# Fitting a minibinder to a helical face of a DUF1330 protein

The binder covered a mostly helical surface on a DUF1330 domain-containing protein from a Gammaproteobacteria bacterium. Two stretches of the target chain met there, forming a nonpolar patch bordered by charged side chains.

Target sequence: MSILLVAIMQVKDGEKLAEYRKVVGPMVRARGGELVVKAKKQEDLKGISDDGDLLIFRFADEATFRSWWDSPEYAELIPLRDAGSSGVFTLYTE

Starting minibinder, 65 residues: SNNISKKEKEEVLNELREPAKKGKPNAGYLKIYKASRKYGLSEELYDFFVKAFEKMLKLVEALNQ

Predicted complex (target, then binder):
């Protein structure tokens, strides 16, 4: 079953967020992960969602996602991520 | 680019070989990031290391077929 990582992210420091994404992009792609959506919130039609940029990554399965997300290498980048952004990451099964 | 010596450039390239041989791309990309923090790499030199590492990964994969 495919896994979707859904991120809604607010920018705190644009240069640090760009630095983070520059490192993380190749890591995700090396595991077969694919950025399938990058979008800006336009408006809420029903209910209230967080403001921010929407990013959706697809992975072939949870094990593939975890091989990146739970890696010690990704963990070293978390301070950079949190210096550059705030937000919510949510995992979905497709 | 012009912000590190040729010796330092070769040292970074050499550090990427082990992650490539072991098929650990996360480790290689992290090493490039750490080199960028250490030396203040230009965009061009950062991209050079990424491309070099990805070629190493592909070569190792082909040899392990």
């Amino acid at each position: 079953m495919s896994i979707l990582l859904v991120a809604i992210m607010q920018v705190k420091d644009g240069e640090k967020l760009a630095e983070y994404r520059k490192v993380v992009g190749p890591m995700v792609r090396a595991r077969g992960g694919e950025l399938v959506v990058k979008a800006k919130k336009q408006e809420d039609l029903k209910g209230i969602s967080d403001d921010g940029d929407l990013l959706i990554f697809r992975f072939a399965d949870e094990a593939t996602f975890r091989s990146w997300w739970d890696s010690p290498e990704y963990a070293e980048l978390i301070p950079l991520r949190d210096a550059g952004s705030s937000g919510v990451f949510t995992l979905y099964t497709e | 680019s012009n912000n590190i010596s040729k010796k330092e450039k070769e040292e970074v390239l050499n550090e990427l070989r082990e992650p490539a041989k072991k098929g650990k791309p996360n480790a290689g990309y992290l090493k490039i990031y750490k080199a960028s923090r250490k030396y203040g790499l230009s965009e061009e030199l950062y991209d050079f290391f990424v491309k070099a590492f990805e070629k190493m990964l592909k070569l190792v994969e082909a040899l392990n077929q």

Nothing was measured at the bench: all structures and outcomes described here were computed predictions.

In the starting model, the binder's second helix supplied most of the interface. Its P25 lay against target A30, Y29 against target P26 and M27, L30 against target E73, E76 and L77, and Y33 against target V23, L77 and L80. Binder N26 hydrogen-bonded to target S71, and binder K34 paired with target E76. From the third helix, binder E43 and Y46 both met target K22.

Each design was made from, and compared with, the best one so far, called the parent. Edits always refer to binder residues.

## The nonpolar patch and its basic neighbours

The first design combined A27I, Y33D, E43V and Y46F, and was a far poorer predicted binder. It could not be placed reliably on the target. Putting aspartate against nonpolar side chains and removing the salt bridge to target K22 were both plausible costs, but the four edits could not be separated.

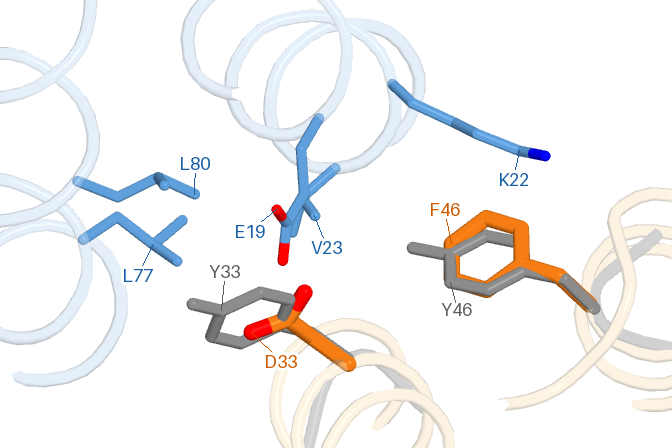
Y33D and Y46F, laid onto the parent's pose near target E19, K22, V23, L77 and L80, with old side chains gray, new ones orange and target residues blue. Only one of the repeated predictions is pictured each time, with dashes for its possible hydrogen bonds; the text follows the consensus of the predictions, so the two can differ.

Y46E alone was predicted to diminish binding. The tyrosine had rested against target K22, and with glutamate no dependable binding position emerged. Although an acid can pair with lysine, a ring lying along the lysine's carbon chain may have been worth more.

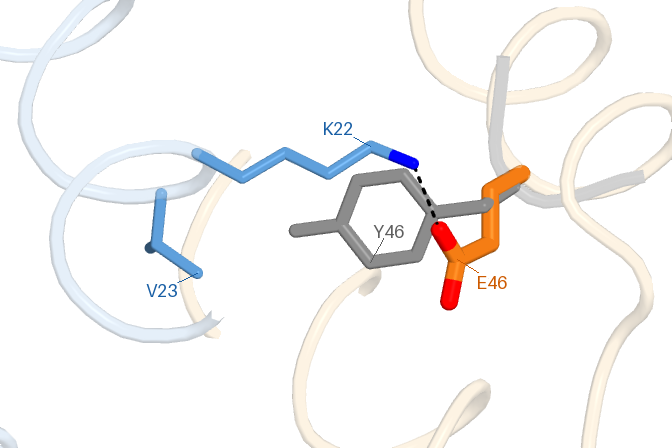
Y46E beside target K22 and V23.

Y29F was expected to hurt. The ring kept target P26 and M27 and added V23, but contacts shifted elsewhere. Three hydrogen bonds appeared, while binder P25, N26 and L30 lost target A30, S71 and L77, respectively. In this parent, the exchange was apparently unfavorable.

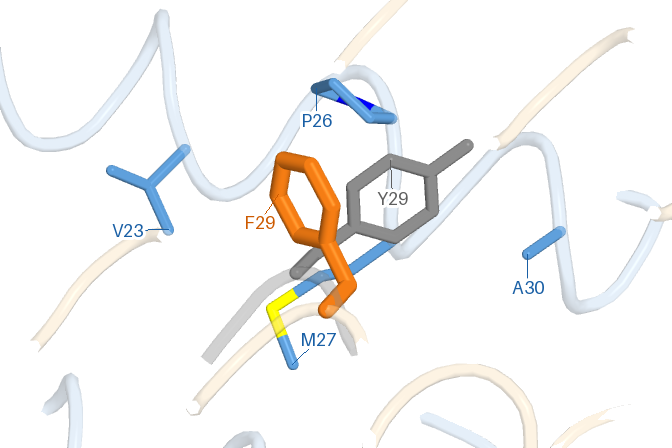
Y29F among target V23, P26, M27 and A30.

Together, N26D, Y33W, E43D and Y46F were predicted to boost binding greatly. Binder D26 traded the hydrogen bond to target S71 for a salt bridge to target R31, though it sat near the target's negative E73. Binder W33 kept the tyrosine's nonpolar partners and hydrogen-bonded to target E19, as an indole's broad ring and NH allow. Binder D43 preserved the bridge to target K22, and binder F46 reached target V23 as well as K22. No single edit could be credited, and all four passed into the new parent.

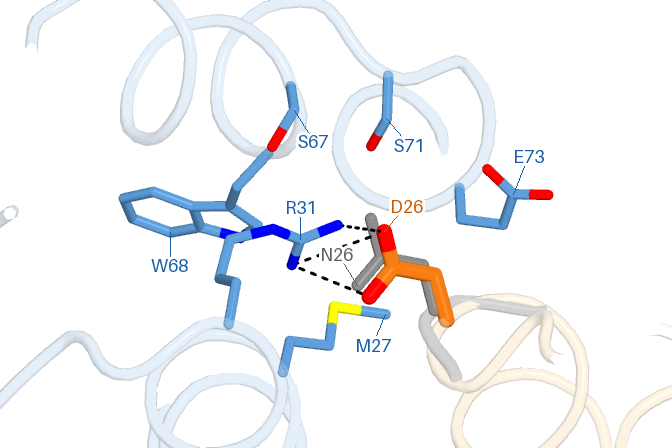
N26D with target M27, R31, S67, W68, S71 and E73.

## The start of the second helix and its surroundings

The design carrying D26F, Y29L, L30K and D43L was a much poorer predicted binder. Its position on the target was uncertain. It had lost the acids that paired with target R31 and K22, and carried a charge where leucine had met target L77, any of which could have contributed.

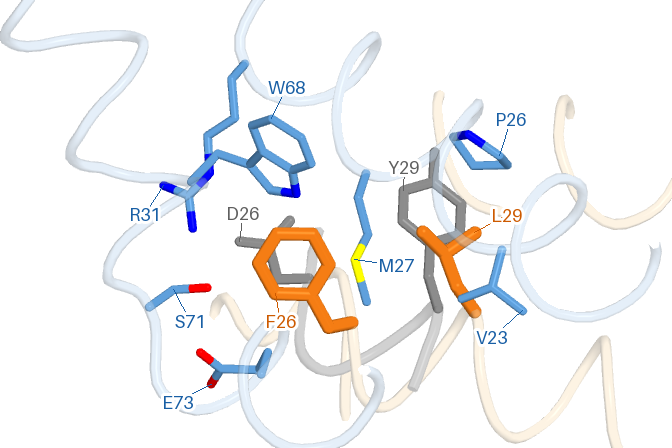
D26F and Y29L near target V23, P26, M27, R31, W68, S71 and E73.

A27V, L30I, F46M and E54R were jointly predicted to be very harmful. Binder V27 and I30 both touched the target, but M46 lost the ring's hold on target K22 and V23, and binder R54 brought a positive charge close to target R29. The contacts thus cast more suspicion on the two third-helix edits.

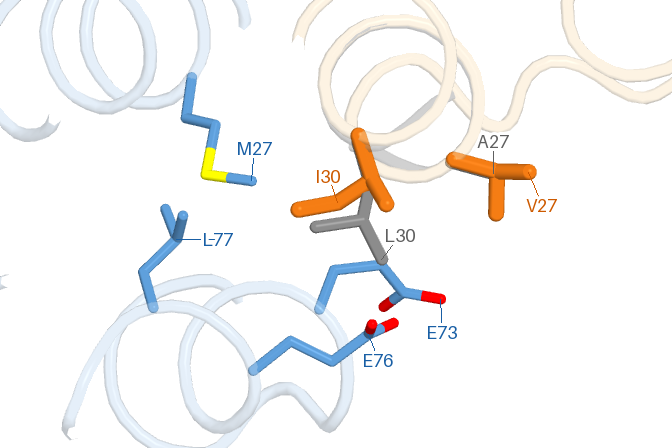
L30I and A27V with target M27, E73, E76 and L77.

K21I was predicted to be harmless, though it offered no gain and was not kept. Neither side chain at this first-helix position made lasting contact with the target, which probably explained the indifference.

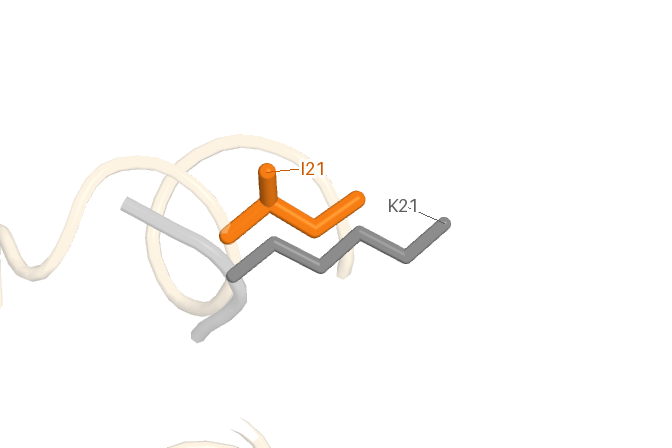
K21I, with no target residue close enough to draw.

Combining K7E, D26N, Y29F and F46M was expected to hurt badly. Binder position 7 stayed out of the interface, and binder F29 added target V23. Binder N26 bonded to the backbone of target M27 but gave up the salt bridge to target R31, while binder M46 again found no stable partner. Target K22 switched its pairing from binder D43 to D47. The missing charge and ring were likely costs, although neither was isolated.

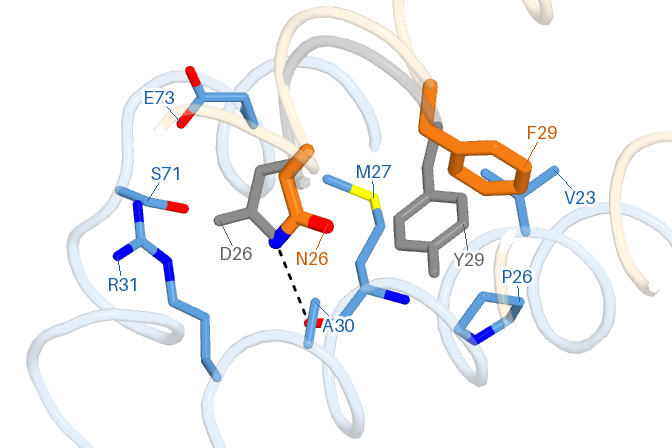
D26N and Y29F beside target V23, P26, M27, A30, R31, S71 and E73.

E10L, P25I, D26M and W33Y gave a far poorer predicted binder. Binder L10 made no lasting contact, and binder I25 still met target A30. Binder M26 lay against target M27, R31, W68 and E73 but could not form a salt bridge, and binder Y33 lacked the hydrogen bond to target E19. Added packing seemingly failed to replace these polar interactions.

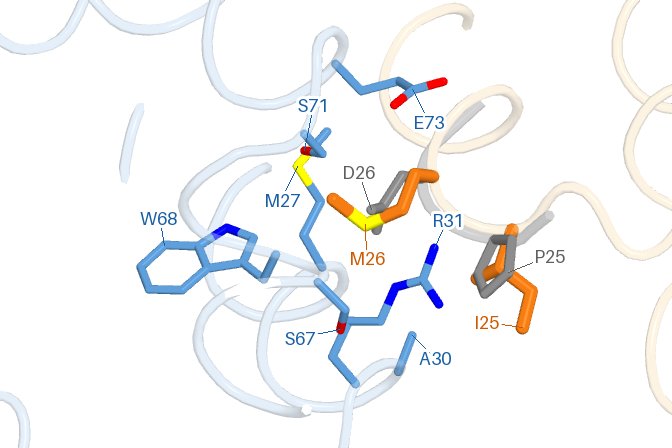
D26M and P25I near target M27, A30, R31, S67, W68, S71 and E73.

On its own, D26P was predicted to diminish binding sharply. Proline still touched target M27, R31 and E73, but the charge pairing with R31 was gone. This supported a role for the aspartate's charge, with the caution that proline also constrains the backbone.

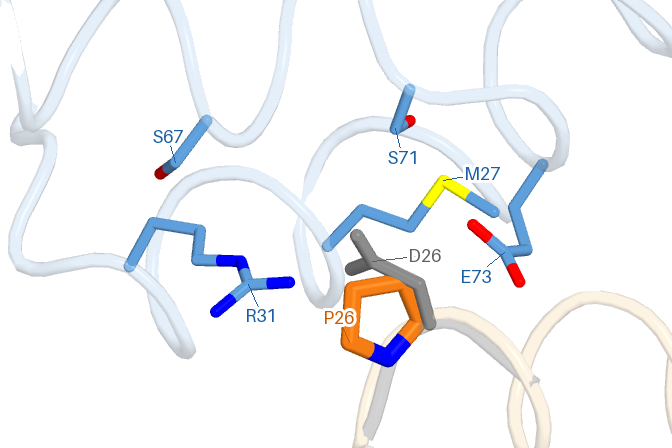
D26P with target M27, R31, S67, S71 and E73.

## The central rings and the charged rim

Y29F, now made alone in the parent with D26 and W33, was predicted to be helpful, and this design became the parent. The ring kept target P26 and M27, while binder V50 gained contact with target P26. The same edit had been unfavorable in the starting design, where other contacts were lost. Here none were, suggesting that the effect of removing the hydroxyl depended on the surrounding residues.

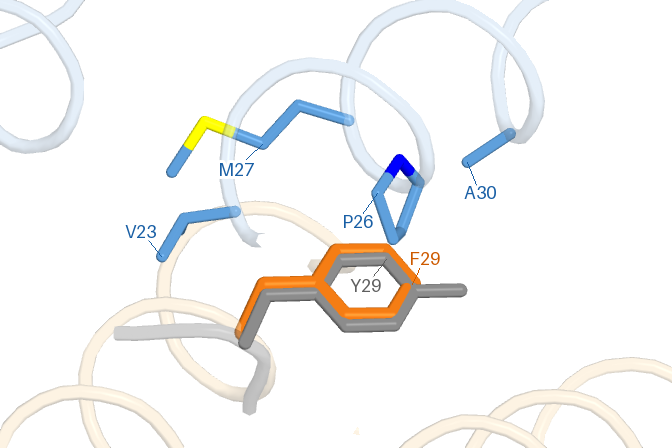
Y29F among target V23, P26, M27 and A30.

The design with A27N, L30M, W33Y and D43Q was a poorer predicted binder. Binder N27 only grazed target E73, as alanine had, and binder M30 added target M27 to the leucine's partners. However, target E19 lost both its hydrogen bond from binder W33 and a salt bridge from binder R37, and the neutral binder Q43 scarcely reached target K22. Weaker polar contacts at the rim were a plausible cause.

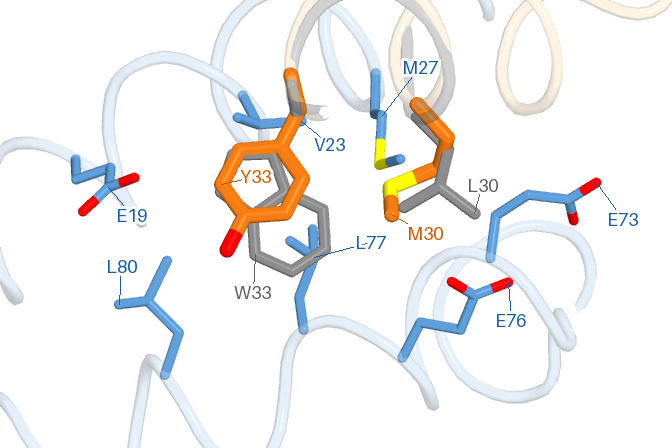
W33Y and L30M with target E19, V23, M27, E73, E76, L77 and L80.

E54G was expected to hurt. In this parent, binder E54 formed a salt bridge with target R29, whereas glycine offered no side chain to do so. Glycine may also have loosened the third helix.

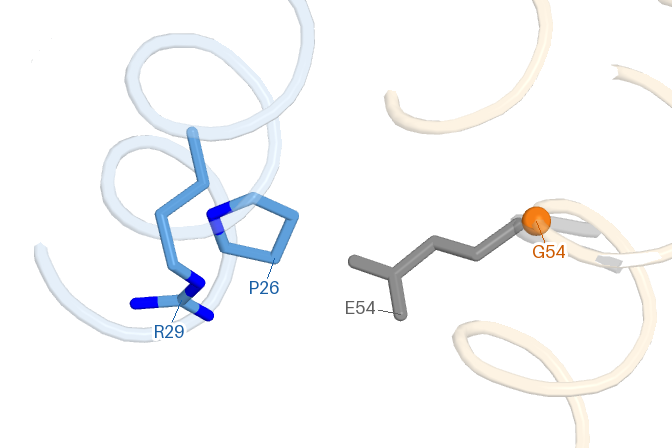
E54G near target P26 and R29.

F29A left predicted binding about unchanged and was not carried forward. Alanine kept target M27 but lost target P26, while binder L30 gained contact with target M27. That compensation might explain why the ring was dispensable.

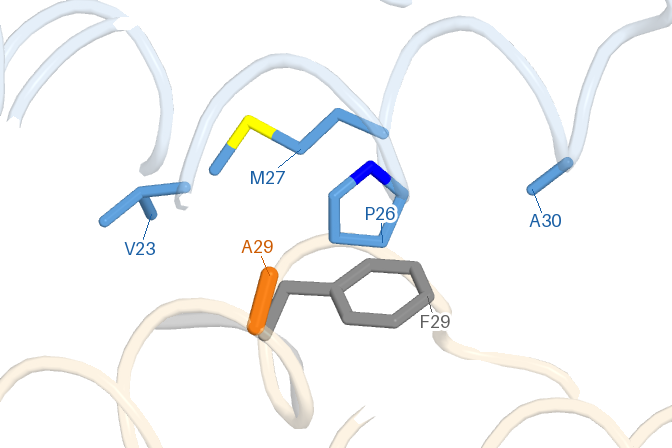
F29A beside target V23, P26, M27 and A30.

E54M was predicted to be harmful. Methionine rested against target A30 instead of pairing with target R29. Because methionine suits helices well, the lost salt bridge was the simplest explanation shared with the glycine result.

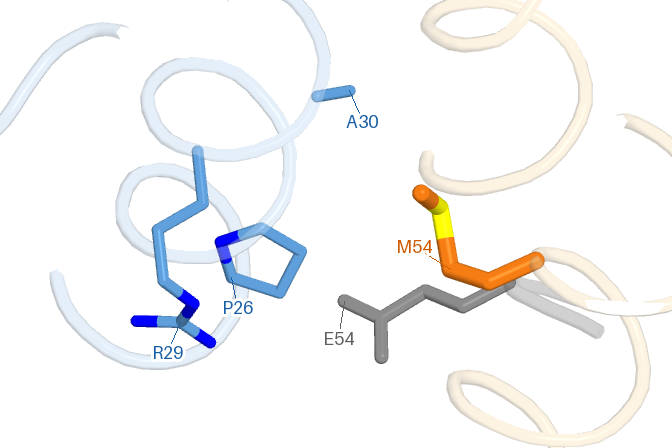
E54M with target P26, R29 and A30.

L30K, W33Y, R37W and E54K together were predicted to diminish binding severely. No trustworthy arrangement of the complex emerged, so only the old contacts offered clues. The edits replaced both partners of target E19, reversed the charge facing target R29, and put lysine where leucine had covered target L77.

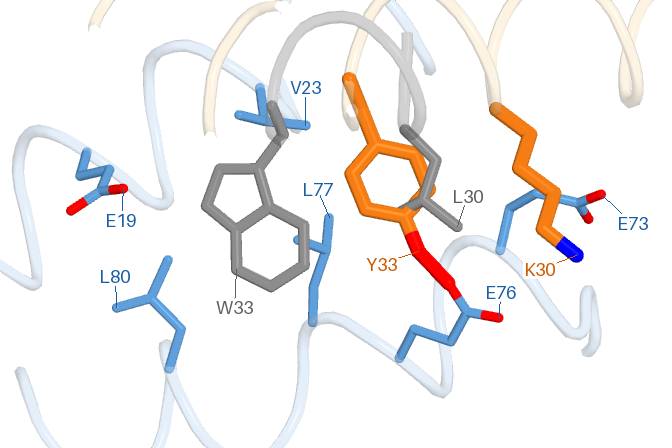
W33Y and L30K near target E19, V23, E73, E76, L77 and L80.

## The interface as a whole

The best design carried N26D, Y29F, Y33W, E43D and Y46F, and was a far better predicted binder than the start, with a confidently modelled interface.

Final sequence: SNNISKKEKEEVLNELREPAKKGKPDAGFLKIWKASRKYGLSDELFDFFVKAFEKMLKLVEALNQ

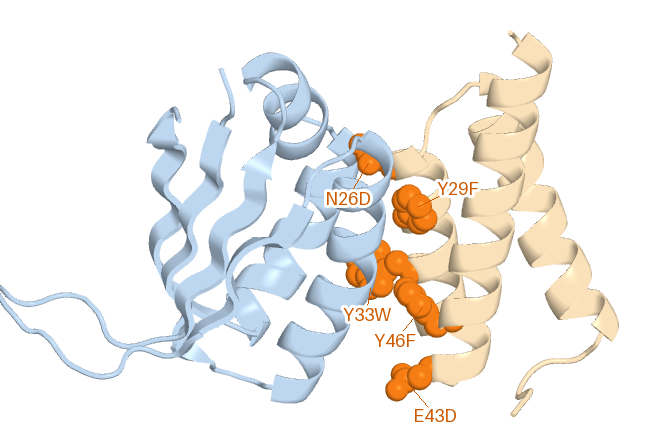
The whole final complex, with the target pale blue, the binder pale orange and side chains that differ from the start as orange spheres.

The predictions favored a nonpolar centre ringed by complementary charges. In the centre, binder L30 and W33 covered target V23, L77 and L80 between them, with the tryptophan also bonding to target E19, and binder F46 lay against target K22 and V23. These preferences rested mostly on combined edits. Binder position 29 accepted either phenylalanine or alanine beside target M27.

At the rim, the predictions favored acids at binder positions 26, 43 and 54, facing target R31, K22 and R29, respectively, with single edits supporting 26 and 54. Binder K34 and R37 supplied positive charges opposite target E76 and E19, though neither was tested alone. The changes to avoid, by these predictions, were removing or reversing the rim's acids, giving up the ring at binder position 46 and, less certainly, placing a charge at binder position 30 or 33.